# Tuning a minibinder against a DUF86 domain-containing protein

A phenylalanine, set among charged side chains on a helix, is the most distinctive residue of this site on a DUF86 domain-containing protein from the TACK group. Every structure and binding outcome here was computed rather than measured.

Target: MKEDVVKTLNTEINREFVEKLIRDIHEAIDILVKDASKPFEALSRAEKSEVRYYIIVLVEALMALVYHIARKAYGLEPHTPIQTLRLLADRGLISNDELDDFIKLVKLRNLIVHRYWIIDDKRIYKNVKEDFRKVVSFIERIRNAFQI

Starting minibinder, 65 residues: SERERKIEQLRRALDYIIENSANTPNDGKMAALLYKIAAGAAELGDPELKQRALDYADEVENRAN

Predicted complex (target, then binder):
Amino acid sequence: MKEDVVKTLNTEINREFVEKLIRDIHEAIDILVKDASKPFEALSRAEKSEVRYYIIVLVEALMALVYHIARKAYGLEPHTPIQTLRLLADRGLISNDELDDFIKLVKLRNLIVHRYWIIDDKRIYKNVKEDFRKVVSFIERIRNAFQI
Amino acid sequence: SERERKIEQLRRALDYIIENSANTPNDGKMAALLYKIAAGAAELGDPELKQRALDYADEVENRAN
């Protein structure tokens, strides 16, 4: 049963696209971790802009990966980002702890993109200080499941 | 109507993407945006627009890096 799901995923998943998304996610995480290694007061204006940018890159690549899997492996109709995450959690691909973290990331990206006049960089930085372990764990699960 | 206005907004967004992204690398930004357009079209009951967006997402995903 799980072997059949893995076999199906390997025939429909675009490996090159997924590898590209994984590289973009790792690059974004590396930059965000580097910027978060400094106290907020030590960040330059350019580094604050870098944090905003790479949160967007991270979330867009993560959601593109989630959408690709939902469509190509699970045959799901298109849904909102948060509903797509919930549907994959219902299917067991995303743990409940991962679901909570991914929803927070989607909401943070939306706040940066749509509420720029309200958000301040200190609040953004506080969210980045949290580790990305659940994103990394999800990526490794995807790599193992699809032999990428 | 509001439904028709929203559908037209999605159609314009998709048309703009198709016209302006032929050489765009297959990164996550464009694919995520196309999936959002497809989801909006599905919710508003426009299956043709949904399928246009999904077809273009397949094209973007298949481009060389």

The binder's second and third helices lay across that phenylalanine, F17, and reached the target's Y67 to K72 helical stretch and its E77 to H79 loop. Each candidate was compared with the parent, meaning the best design so far. All edits are to the binder.

## Candidate 1: L54F

The predicted binding call for L54F was a large loss. L54, on helix 3, had rested against target R71 and P78, whereas the variant had no reliable placement. A rigid ring may have been too bulky there.

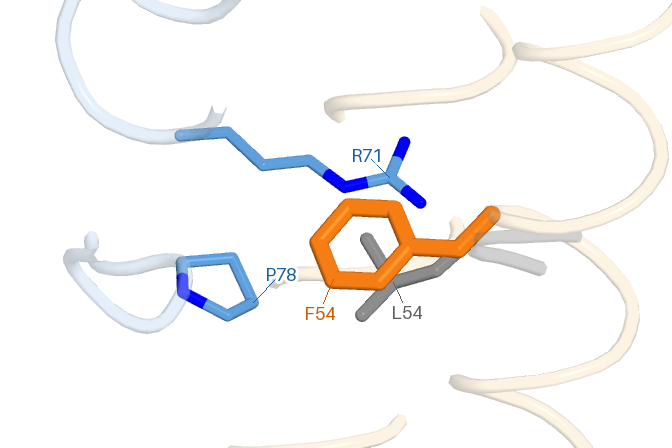
L54F beside target R71 and P78, with the old side chain gray, the new one orange and target residues blue. The close-ups each come from a single predicted structure, whose polar contacts are dashed; the discussion ignores those that don't recur across predictions.

## Candidate 2: L54K

L54K on the target: probable severe impairment. Leucine's packing with target R71 and P78 gave way to an uncertain pose, plausibly because lysine put a positive charge beside the arginine.

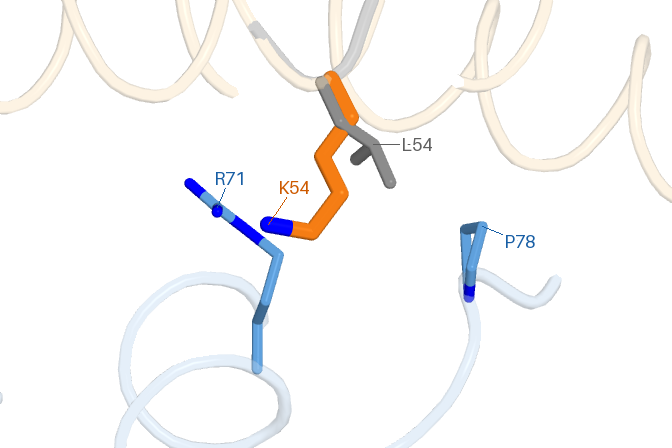
L54K laid onto the parent's pose, with target R71 and P78.

## Candidate 3: A38S

As I read the prediction, A38S was a loss for binding. The helix 2 alanine had touched target P78, but serine kept no stable contact. A hydroxyl probably suited proline's nonpolar ring less well.

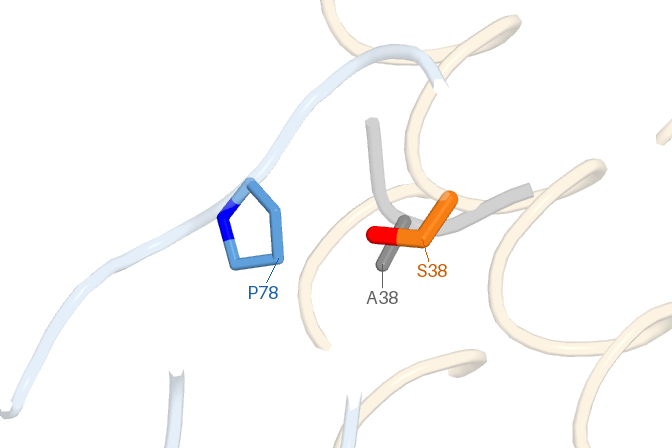
A38S beside target P78.

## Candidate 4: I7L/A39G

After I7L/A39G, the binder was expected to bind more loosely. Position 7, on helix 1, had no lasting target contact either way. A39 had leaned on target P78 and H79, which glycine only grazed. I suspect the missing methyl, though neither edit was tried alone.

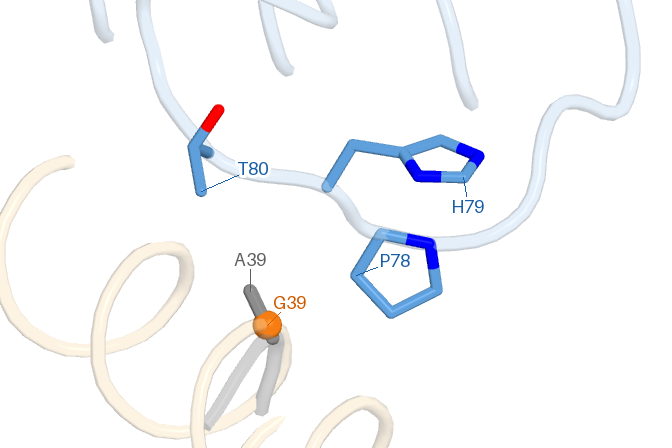
A39G with target P78, H79 and T80.

## Candidate 5: Y35F/N65Q

Y35F/N65Q was predicted to come out far behind the parent. Y35, on helix 2, had lain against target Y67 and R71, and the terminal N65 against target K20. No dependable pose emerged, and this pair alone could not show which edit mattered.

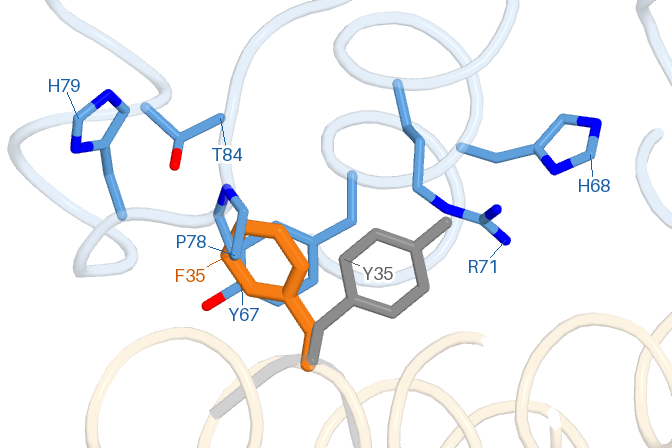
Y35F laid onto the parent's pose, near target Y67, H68 and R71.

## Candidate 6: N65Q

In predicted binding, the N65Q variant was essentially unchanged. It traded packing on target K20 for a glancing touch on target E16. That tolerance pointed to Y35F, which removes only a hydroxyl, as the likely problem in the previous pair.

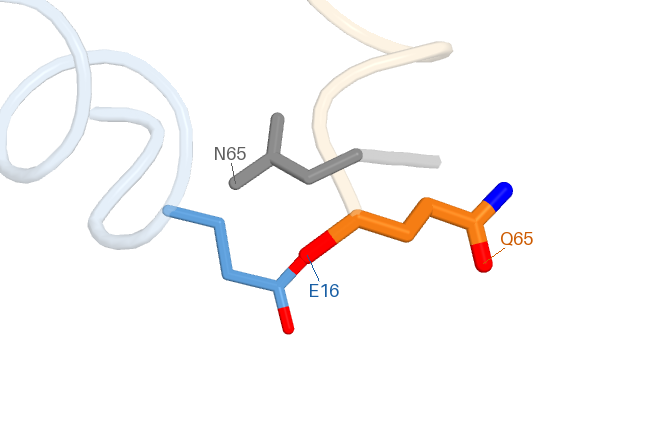
N65Q near target E16, with the parent laid onto the new pose.

## Candidate 7: N62W

The computed call for N62W was a large loss. N62, on helix 3, had hydrogen-bonded to target N14, and the variant could not be placed with confidence. Tryptophan may simply have crowded this edge of the site.

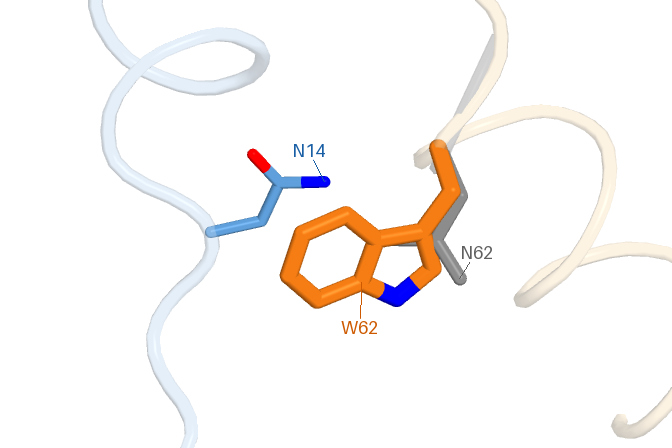
N62W beside target N14.

## Candidate 8: G28A

G28A on the target: a large predicted improvement. Glycine had skimmed target L21, E60, A61 and A64, while alanine settled onto target A61. The methyl probably filled a small gap and steadied helix 2. Elsewhere, binder E61 gained packing with target H68 and binder N65 with target E16, while binder N26 left target F17. This became the parent.

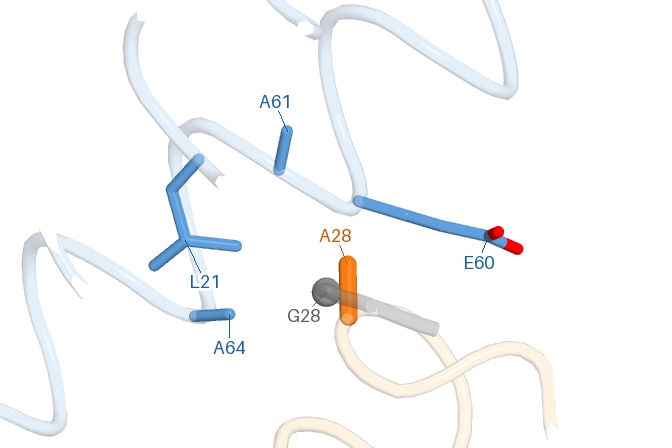
G28A among target L21, E60, A61 and A64.

## Candidate 9: D27L/M30P

The way I saw it, D27L/M30P was a predicted gain for binding. Aspartate had only brushed target F17 and K20, whereas leucine packed against both, a sensible match for a ring and lysine's hydrocarbon stem. Position 30 stayed off the interface, but proline could have shaped the start of helix 2, so neither edit gets sole credit. Both were carried forward.

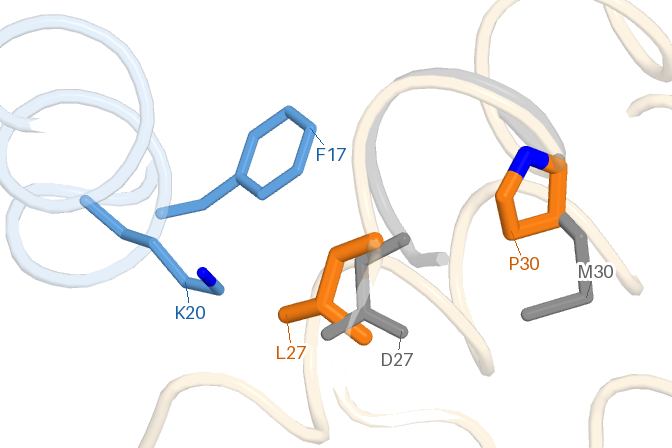
D27L/M30P with target F17 and K20.

## Candidate 10: A42Y

After A42Y, the binder was expected to bind about as before. The helix 2 alanine had made no consistent contact, and tyrosine reached target E77. That extra contact apparently added little, and the parent stayed.

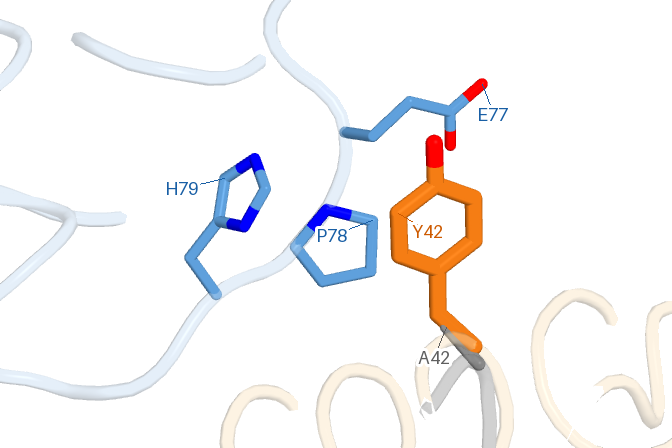
A42Y near target E77, P78 and H79.

## Candidate 11: N62S

N62S was predicted to come out level with the parent. Serine gave up the hydrogen bond to target N14 and scarcely reached it. The bond therefore looked dispensable, supporting bulk as tryptophan's problem. The parent kept N62.

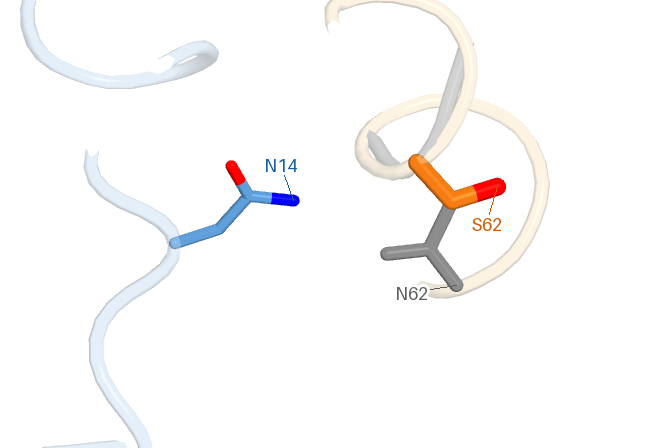
N62S beside target N14.

## Candidate 12: A64N

Binding-wise, the A64N variant was modelled as badly impaired. Binder A64, at the end of helix 3, had nestled against target E16 and F17, but asparagine only grazed E16. Binder P25 gained a backbone hydrogen bond to target K20, which apparently could not offset the lost packing.

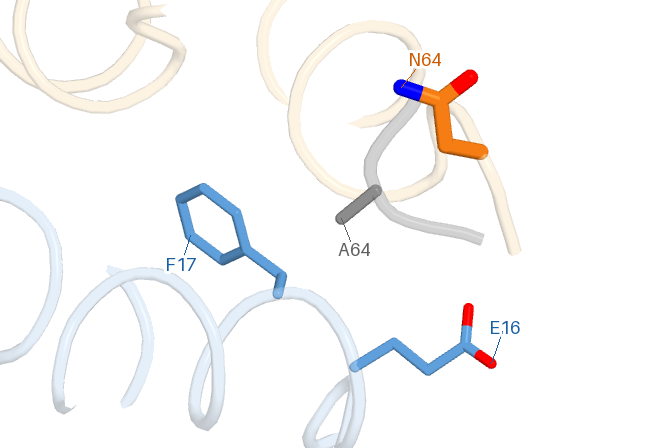
A64N with target E16 and F17.

## Candidate 13: A28I/L54H

The predicted call for A28I/L54H was a large loss. Binder A28 had fitted against target A61, and binder L54 against target R71 and P78. The variant had no convincing pose. Isoleucine may have overfilled a tight spot, or histidine may have failed like the earlier L54 replacements.

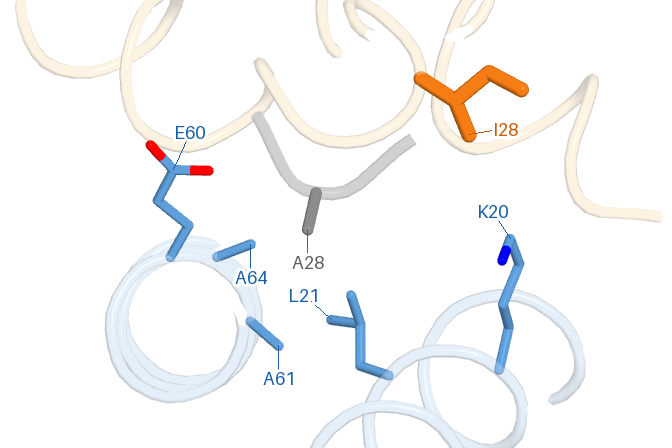
A28I laid onto the parent's pose, near target L21, E60, A61 and A64.

## Candidate 14: A32F

A32F on the target: probable improvement in the model. On helix 2, alanine had reached only target Y67, while phenylalanine spanned target E60, M63, Y67 and P81, suggesting a roomy, largely nonpolar hollow. Binder K29 gained a salt bridge to target E60 but approached the like-charged target R109, and binder E61 lost a salt bridge to target R71. A32F joined the parent.

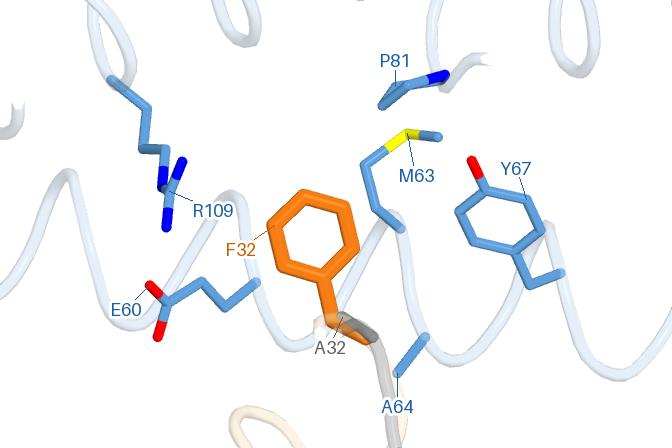
A32F among target E60, M63, Y67 and P81.

## Candidate 15: E61N

To my eye, the prediction for E61N was a heavy loss for binding. E61, on helix 3, had packed against target F17 and H68, hydrogen-bonded to H68 and made a backbone hydrogen bond to target N14. The variant lacked a trustworthy pose, perhaps because the shorter, neutral asparagine could not sustain that network.

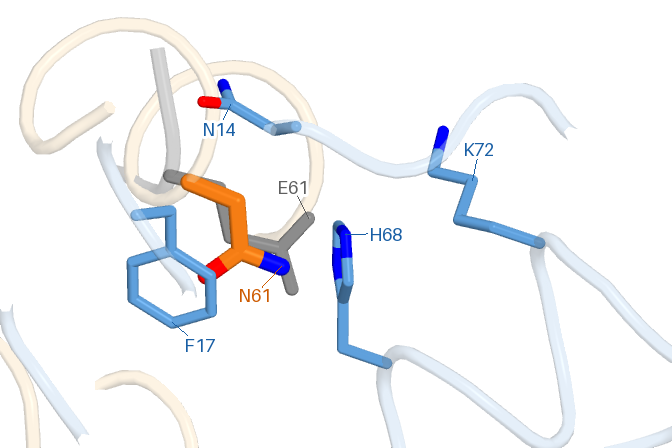
E61N laid onto the parent's pose, with target N14, F17, H68 and K72.

## Candidate 16: A42L

After A42L, the binder was expected to bind far more loosely. Alanine had just brushed target P78, and leucine left the placement uncertain. The contacts do not explain this, since the larger tyrosine was tolerated, albeit in an earlier parent.

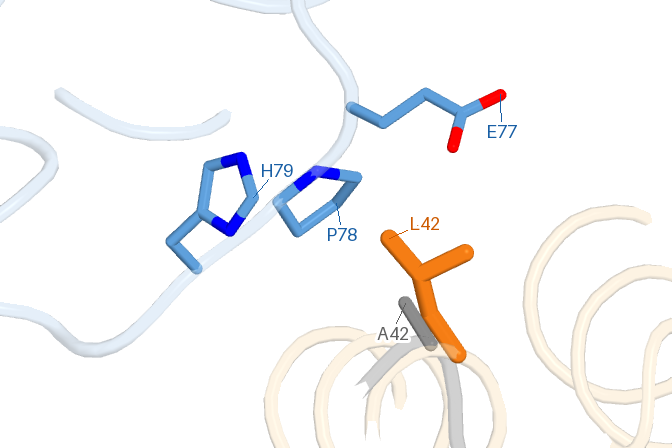
A42L near target E77, P78 and H79.

## Candidate 17: Y35E

Y35E was predicted to land far behind the parent. Tyrosine had covered target Y67 and R71, and glutamate yielded no reliable complex. Any attraction to the arginine seemingly could not replace the ring and its hydroxyl.

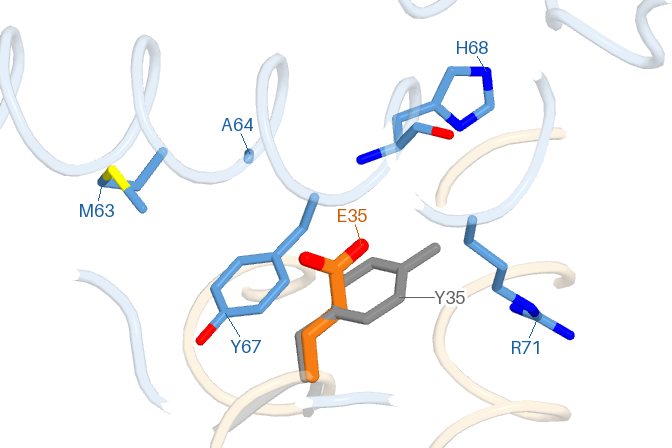
Y35E laid onto the parent's pose, near target Y67, H68 and R71.

## Candidate 18: A42K

In computed binding, the A42K variant was about unchanged. Where alanine had hardly met target P78, lysine packed against it and hydrogen-bonded to its backbone and to target H79. Polar bonds at an edge compete with water, which may explain the poor return. The edit was not kept.

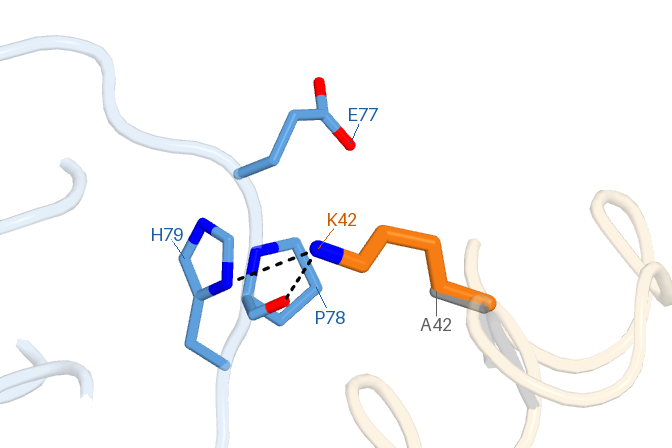
A42K near target E77, P78 and H79.

## What this target wants from a binder

The best design was candidate 14, carrying D27L/G28A/M30P/A32F. It had a confidently modelled interface and was predicted to bind far better than the start.

Final sequence: SERERKIEQLRRALDYIIENSANTPNLAKPAFLLYKIAAGAAELGDPELKQRALDYADEVENRAN

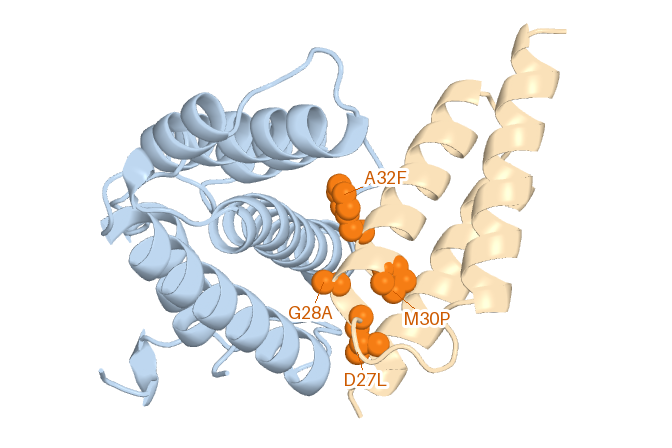
The final complex, with the target pale blue, the binder pale orange and side chains that differ from the start as orange spheres.

On binder helix 2, the predictions favor nonpolar side chains sized to the available space: alanine at 28 against target A61, phenylalanine at 32 among target M63, Y67 and P81, and leucine at 27 over target F17 and K20, the last tried only alongside P30. They also favor tyrosine at 35 against target Y67 and R71, and alanines at 38 and 39 facing target P78.

On helix 3, they favor leucine at 54 beside target R71, glutamate at 61 by target H68, and alanine at 64 against target E16 and F17. Salt bridges from binder K50 to target E77, and from binder D58 to target R71 and K72, appeared in both the starting and final models but were never probed.

The predictions argue against a ring or positive charge at binder position 54, great bulk at 62, leucine at 42, and polar replacements for the alanines at 38 and 64. Extra contacts from position 42 brought no predicted benefit, whereas closer packing from the early turns of helix 2 accompanied every gain.